# Designing a minibinder against a Corallococcus DUF3293 protein

How can a small helical protein grip a surface where oil and charge lie side by side? The target, a DUF3293 domain-containing protein from Corallococcus, offers valines and a phenylalanine on its strands, bordered by charged side chains. A binder must cover the nonpolar groups without depriving the charged ones of water or a partner. Every structure here is computed, and every effect on binding is a prediction rather than a measurement.

Target sequence (possibly a single domain of the protein): MRDARRTTLHAAFKATGYVVRPHPLVGGRKHVLRVDALHPDLDAALAAHGFTTWAFLTAWNPRAHSRPLRTNARLQRRLLTLLEAQGHPSVSAVGVAEDRRWFEESLFVPGLSRDEALRMGHLFDQEAVLWGAVGGAAELVMCREPARS

Starting binder, 72 residues: GFSFFELFEGDDEAQDAAALLFLKYRQAVDDGDSDDADEYLEELQDLLAEMEEDDGDSAEWVQKMKENIAEV

Co-folded model of the target and the binder:
């Protein structure tokens, strides 16, 4: 049985622009990622640094419920600290939606595996993470589902 | 100048920083957190003033952002 709220969130995530801010690890320029799209300029920059995967993560708004900005900032600092402790570089990012009511500060994490990205989403009670193999399409990975079928 | 994606269309770091500050400002106002709203607005206004001082050609973008601010 499909949860109507989950279907609405899924559609919202697919309508989102995932903005990766300029950084040397992504070729020194901005990238806007979309679910199911290819991103050849990003792929080339990541490959030049030896990365084969990436993730787009946030700790904002656990369980897809809006939280105060201070709460979200604290959660995001914990995500950043955890990534740093595990040796993962990160690039500042933001997820944005057309209706101007939704945005989330985020981190673009080159080199994060799909399983690691999913684990991070679970740890911070996220509904989904965005993940990709370099050269492949960006995949929306739902964190609150059974294993992929 | 009023759509959400127009805020992030360009490849300009200062514009992107201002857009993010604006979104935080608007959310703080919507949340009723006036202290946070005041802080974000002050930081945003300082950045806009720097942008105009550094390059007069930024004036059109800055004016559009000021219009967005005025509507909050």
């Amino acid at each position: 049985m499909r949860d109507a709220r989950r279907t609405t969130l899924h559609a919202a995530f697919k309508a989102t622009g995932y903005v990766v801010r300029p950084h040397p690890l992504v070729g020194g320029r901005k990238h806007v990622l979309r679910v199911d799209a290819l991103h050849p300029d990003l792929d080339a920059a990541l490959a030049a640094h030896g990365f084969t995967t990436w993730a787009f993560l946030t700790a904002w708004n656990p369980r897809a419920h809006s939280r105060p900005l201070r709460t979200n900032a604290r959660l995001q600092r914990r995500l950043l600290t955890l990534l740093e402790a595990q040796g993962h570089p990160s690039v500042s990012a933001v997820g944005v939606a057309e209706d101007r009511r939704w945005f989330e500060e985020s981190l673009f994490v080159p080199g994060l595996s799909r399983d690691e990205a999913l684990r991070m989403g679970h740890l911070f009670d996220q509904e989904a993470v965005l993940w990709g193999a370099v050269g492949g399409a960006a995949e929306l990975v739902m964190c609150r589902e059974p294993a992929r079928s | 100048g009023f759509s959400f994606f127009e805020l992030f269309e360009g490849d300009d770091e200062a514009q992107d920083a201002a857009a993010l500050l604006f979104l935080k400002y608007r959310q703080a106002v919507d949340d009723g957190d006036s202290d946070d709203a005041d802080e974000y607005l002050e930081e945003l206004q300082d950045l806009l003033a720097e942008m105009e001082e550094d390059d007069g050609d930024s004036a059109e973008w800055v004016q559009k952002m000021k219009e967005n601010i005025a509507e909050v």

Each candidate adds one mutation to the incumbent, the best binder so far, and is judged against it.

## Helix 2 and the target's Leu69 and Arg21

Problem. The binder's Gln27, in helix 2, rests against target Leu69. What does Q27L do?

Solution. It is predicted to destabilize the complex severely, and the starting design remains the incumbent. The candidate cannot be placed reliably on the target, so its contacts offer no explanation. Pairing leucine with leucine looks natural, but the glutamine's polar amide may suit this environment better.

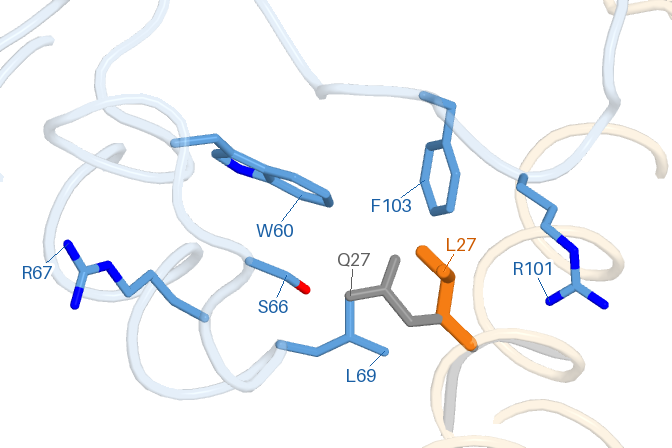
Q27L is overlaid on the incumbent's pose near target Leu69, Arg101 and Phe103, with the old side chain gray, the new one orange and target residues blue. Dashes in these pictures mark polar contacts in a single prediction; the description keeps to bonds found in a majority of the models.

Problem. Ala17, in the binder's helix 2, only grazes target Arg21. How does A17T fare?

Solution. The mutation is predicted to boost binding, and this candidate becomes the incumbent. Thr17 forms a hydrogen bond with target Arg21. The likely benefit is that threonine supplies a hydroxyl where alanine has only a methyl group to offer a polar neighbor.

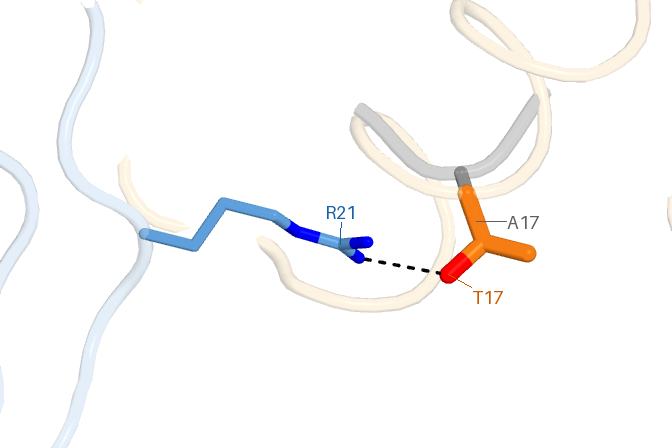
A17T is shown beside target Arg21.

Problem. One helical turn along, the binder's Leu20 lies against target Arg21 and Val94. What follows from L20I?

Solution. A more stable complex is predicted, so Ile20 joins Thr17 in the incumbent. Isoleucine keeps the contact with target Arg21 but gives up Val94, so the contacts alone do not account for the gain. With the same size as leucine but a branch nearer the backbone, it may simply fit this space better.

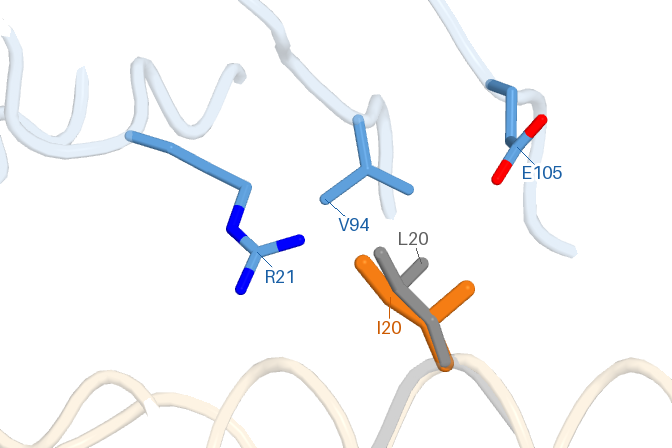
L20I is shown with target Arg21, Val94 and Glu105.

Problem. The binder's Glu13, early in helix 2, makes a salt bridge and a backbone hydrogen bond with target Arg21 and touches Pro22. What is the effect of E13P?

Solution. Predicted binding is essentially unchanged, and the incumbent stays. Pro13 retains only the backbone hydrogen bond. The salt bridge may be worth little here, or proline, which is often comfortable at the start of a helix, may offset its loss.

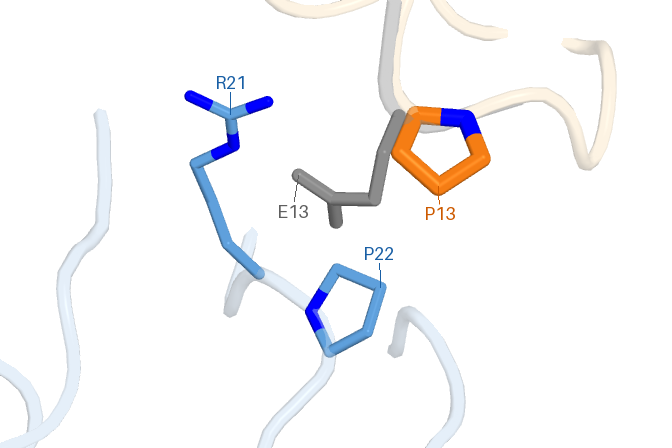
E13P is shown with target Arg21 and Pro22.

Problem. The binder's Ile20 now leans on target Arg21. What happens with I20W?

Solution. This mutation is predicted to diminish binding drastically, and Ile20 is kept. No trustworthy arrangement of the complex emerges. Since leucine and isoleucine are both accommodated, a reasonable inference is that tryptophan's double ring is too large for the space.

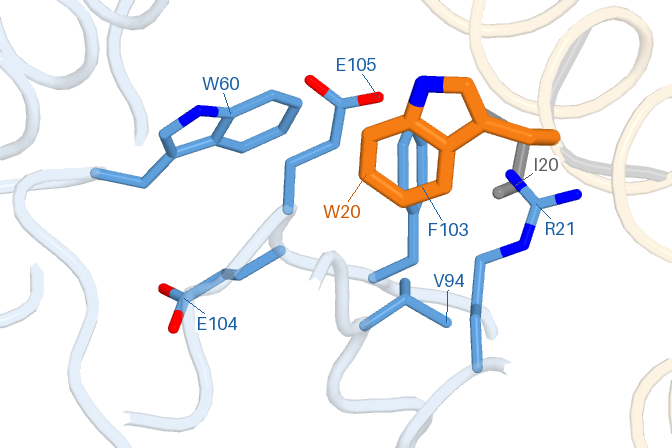
I20W is overlaid on the incumbent's pose among target Arg21, Val94, Phe103 and Glu105.

## Helix 4, the first loop and the far end of helix 2

Problem. Trp61, in the binder's helix 4, has no lasting contact with the target. Does W61F matter?

Solution. The predicted stability of the complex stays about level, leaving the incumbent in place. Phe61 makes no lasting contact either, and the smaller ring presumably serves the binder's own fold about as well.

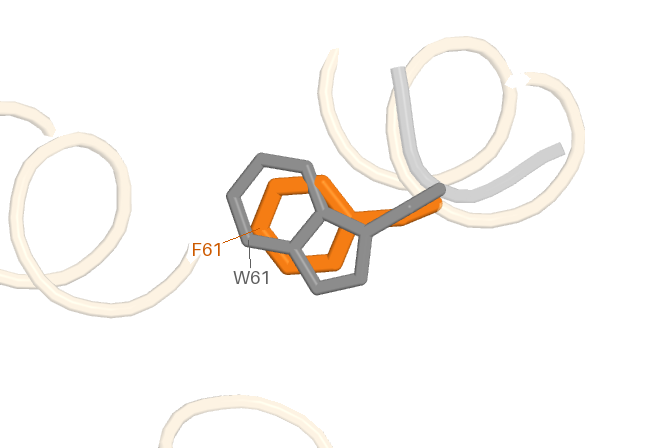
W61F is shown, with no target residue near enough to draw.

Problem. The binder's Leu23, in helix 2, sits against target Phe103. How does L23F compare?

Solution. It is predicted neither to boost nor to diminish binding appreciably, so Leu23 stays. Phe23 touches target Val96 as well as Phe103. The neighbors also adjust: binder Ile20 meets target Phe103, binder Lys24 trades Phe103 for target Leu69, and binder Asp31 reaches target Pro68. The ring seems to suit this nonpolar patch while rearranging the fit more than improving it.

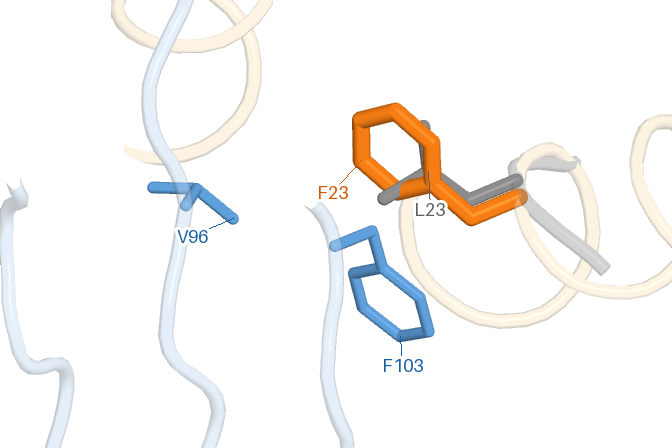
L23F is shown with target Val96 and Phe103.

Problem. Asp31, late in the binder's helix 2, brushes target Pro68 and Leu69. What comes of D31E?

Solution. The complex is predicted to be about as stable as before, and the mutation is not adopted. Glu31 settles against both target residues and hydrogen-bonds to the backbone of Leu69. The cost of immobilizing and partly dehydrating a longer acid may cancel the benefit.

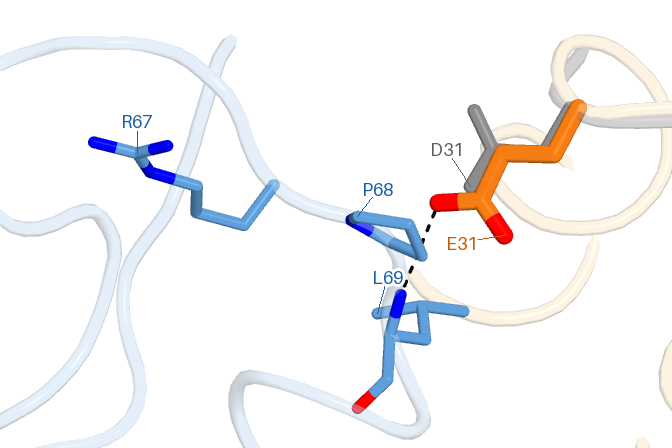
D31E is shown with target Arg67, Pro68 and Leu69.

Problem. Glu9, in the loop after the binder's helix 1, makes glancing contact with target Lys30. What does E9D do?

Solution. Little change in binding is predicted, and Glu9 remains. Asp9 is just as loosely associated with target Lys30. Both carry a negative charge and neither engages closely, which probably makes their length unimportant.

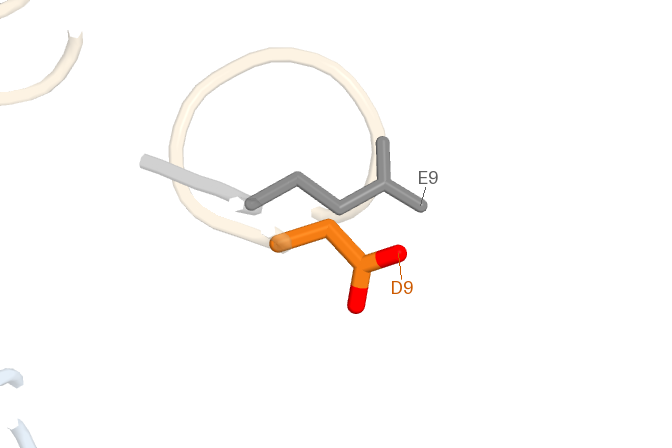
E9D is shown, with no target residue within drawing range.

Problem. Ala28, in the binder's helix 2, skims target Leu69. What is the result of A28V?

Solution. Predicted binding holds steady, and so does the incumbent. Val28 makes fuller contact with target Leu69, and the binder's Lys24 and Tyr40 also come against that leucine. Valine is less favorable in a helix than alanine, which could offset the added nonpolar contact.

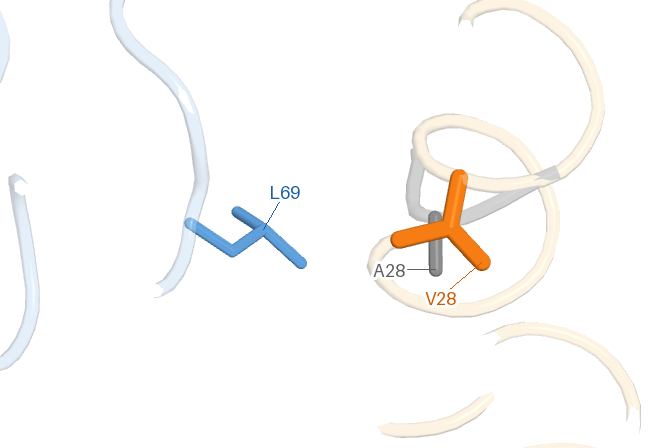
A28V is shown beside target Leu69.

Problem. The binder's Leu23 still rests on target Phe103. How does L23Y fare?

Solution. It is predicted to destabilize the complex, so leucine is retained. Tyr23 touches target Val96, Arg100 and Phe103. Binder Ile20 gains contact with target Phe103 while binder Lys24 loses it, and binder Asp31 meets target Pro68 and hydrogen-bonds to the Leu69 backbone. Because phenylalanine is tolerated here, the hydroxyl is the likely liability, perhaps losing water without finding a good partner.

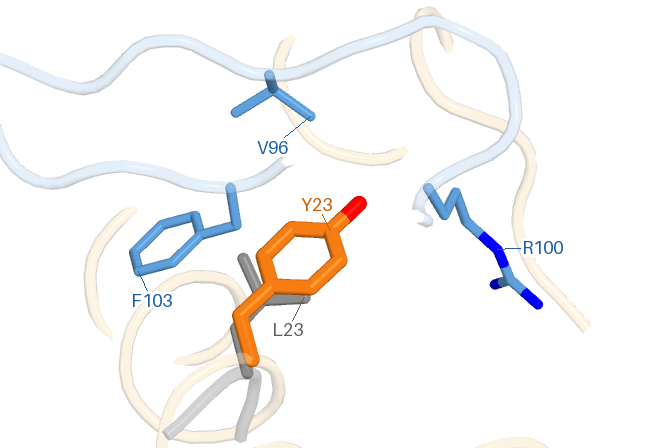
L23Y is shown with target Val96, Arg100 and Phe103.

## Helix 1 and the strand around the target's Val96

Problem. Phe4, in the binder's helix 1, lies against target Val96. What happens with F4D?

Solution. The mutation is predicted to stabilize the complex greatly, and the new incumbent carries Asp4 with Thr17 and Ile20. Asp4 only brushes target Val96, Ala97, Arg100 and Arg101. Elsewhere, binder Phe5 gains contact with target Val32, binder Arg26 with target Arg101, and binder Tyr40 with target Leu69. Removing the ring may let the binder seat itself better. A negative charge may also suit the nearby arginines, although no salt bridge appears.

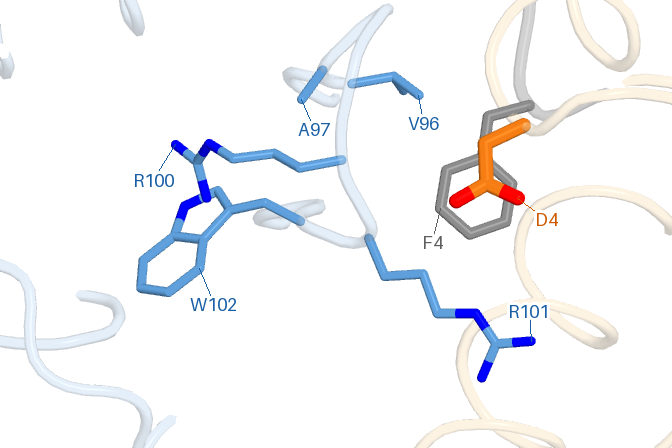
F4D is shown with target Val96, Ala97, Arg100 and Arg101.

Problem. Next door, the binder's Phe5 spans target Gly17, Val32, Arg34, Val96 and Glu98. What is the effect of F5L?

Solution. Binding is predicted to be much the same, and Phe5 stays. Leu5 keeps target Gly17, Val96 and Glu98 but loses Val32 and Arg34, while binder Ile20 picks up target Val94. A sizable nonpolar side chain appears sufficient, aromatic or not.

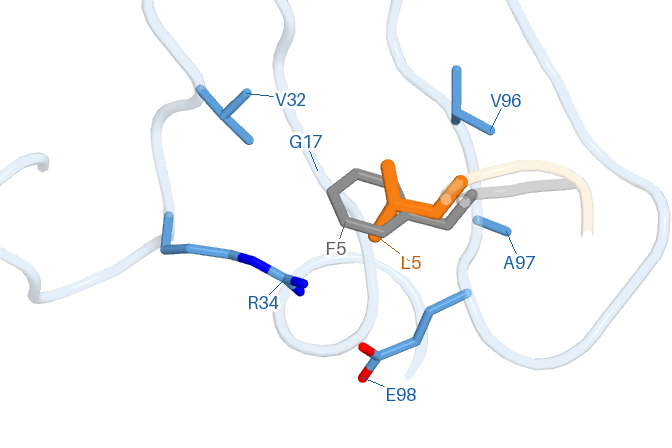
F5L is shown with target Gly17, Val32, Arg34, Val96 and Glu98.

Problem. With the binder's Phe5 covering that same patch, from target Gly17 to Glu98, what follows from F5E?

Solution. A steep loss of stability is predicted for the complex, and the incumbent is unchanged. Glu5 touches only target Glu98, bringing like charges together. Repulsion and the uncovering of nonpolar surface probably both contribute. Adjacent binder positions can thus respond very differently to an acid.

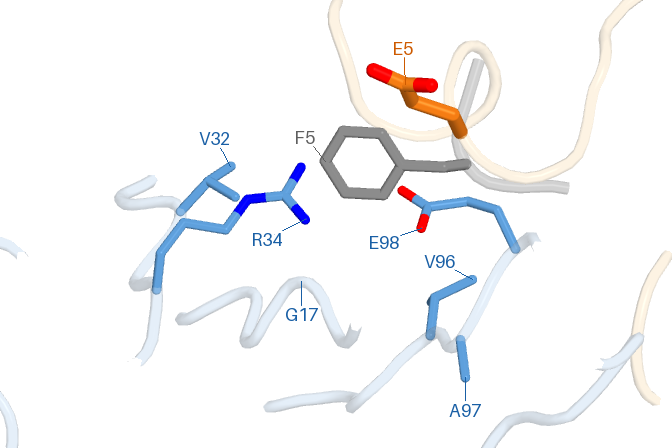
F5E is shown with target Gly17, Val32, Arg34, Val96 and Glu98.

## The acidic side chains of helices 2 and 3

Problem. Asp30, in the binder's helix 2, makes no persistent contact with the target. What does D30E do?

Solution. Predicted binding hardly moves, so Asp30 is kept. The longer Glu30 reaches target Arg101 and forms a salt bridge. Such a pair may add little at the edge of an interface, where water competes for both charges.

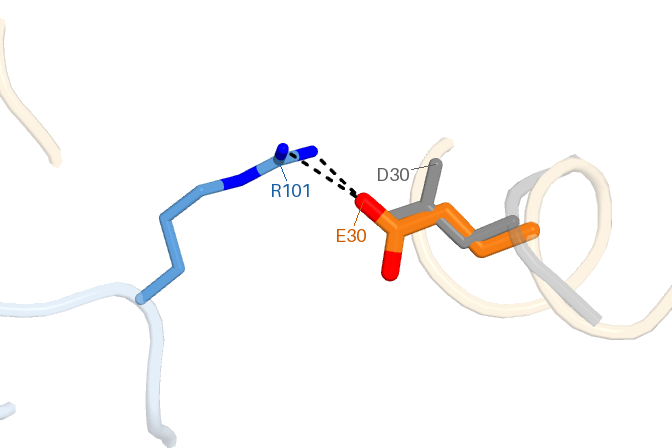
D30E is shown beside target Arg101.

Problem. Asp35, in the binder's helix 3, does not regularly touch the target. How does D35E compare?

Solution. The candidate and the incumbent are predicted to bind similarly, and the incumbent stands. Glu35 also fails to engage the target, so the extra length presumably has nothing to act on.

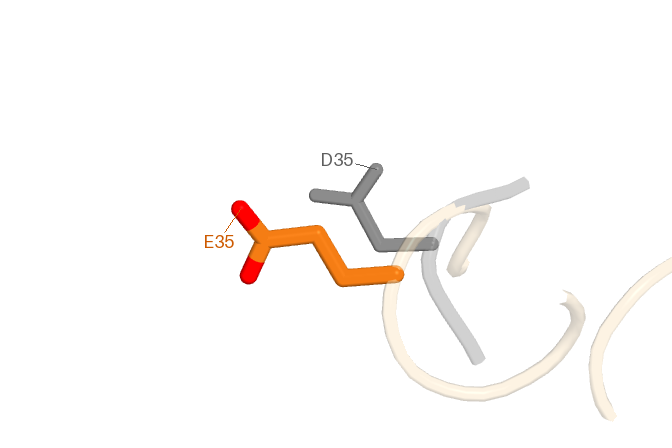
D35E is shown, with no target residue close enough to include.

Problem. Farther along the binder's helix 3, Glu50 has no stable target partner. What comes of E50D?

Solution. The predicted stability of the complex is practically unaltered, and Glu50 stays. Asp50 has no partner either, and the unchanged charge likely leaves the target's surroundings much as they were.

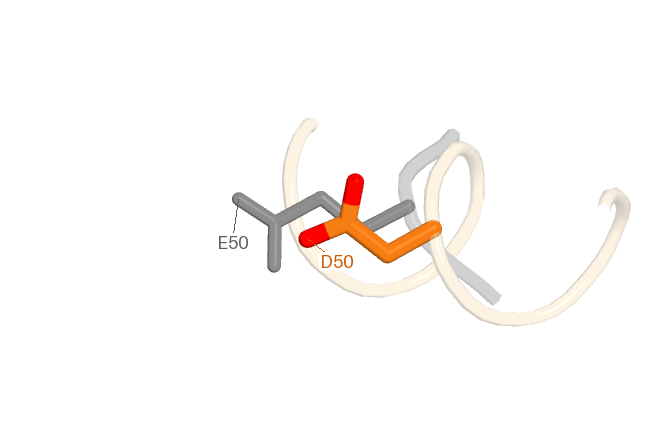
E50D is shown, with no target residue in the close-up.

## The whole interface

The best design carries F4D, A17T and L20I. It is predicted to bind far better than the starting binder, through a confidently modelled interface.

Final binder: GFSDFELFEGDDEAQDTAAILFLKYRQAVDDGDSDDADEYLEELQDLLAEMEEDDGDSAEWVQKMKENIAEV

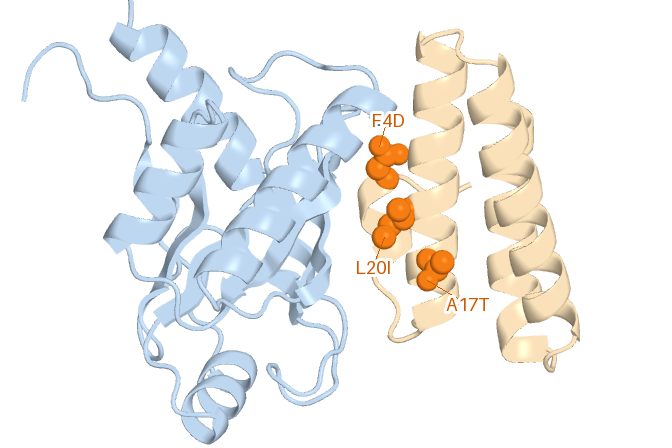
The final complex is shown with the target pale blue, the binder pale orange and the side chains that differ from the start as orange spheres.

The predictions favor nonpolar cover for the target's strands. Binder position 5 takes phenylalanine or leucine over target Gly17 and Val96, binder Phe8 covers target Val19, Val94 and Val96, and position 23 takes leucine or phenylalanine against target Phe103. Beside target Arg21, the preferred pair is a hydrogen-bonding threonine at binder position 17 and a compact isoleucine at 20. Aspartate is strongly favored over phenylalanine at position 4, and glutamine over leucine at 27, beside target Leu69 and Phe103.

Other modelled contacts complete the interface, though no candidate tests them directly. Binder Asp16, Lys24 and Asp36 form salt bridges with target Lys30, Glu105 and Arg70, respectively. Binder Phe8 and Gly10 make backbone hydrogen bonds with target Lys30, and binder Tyr40 rests on target Leu69.

Extra contacts at binder positions 28, 30 and 31 bring no clear predicted gain. The predictions favor a binder that avoids glutamate at position 5 beside target Glu98, tryptophan's bulk at 20, tyrosine's hydroxyl at 23 and leucine at 27.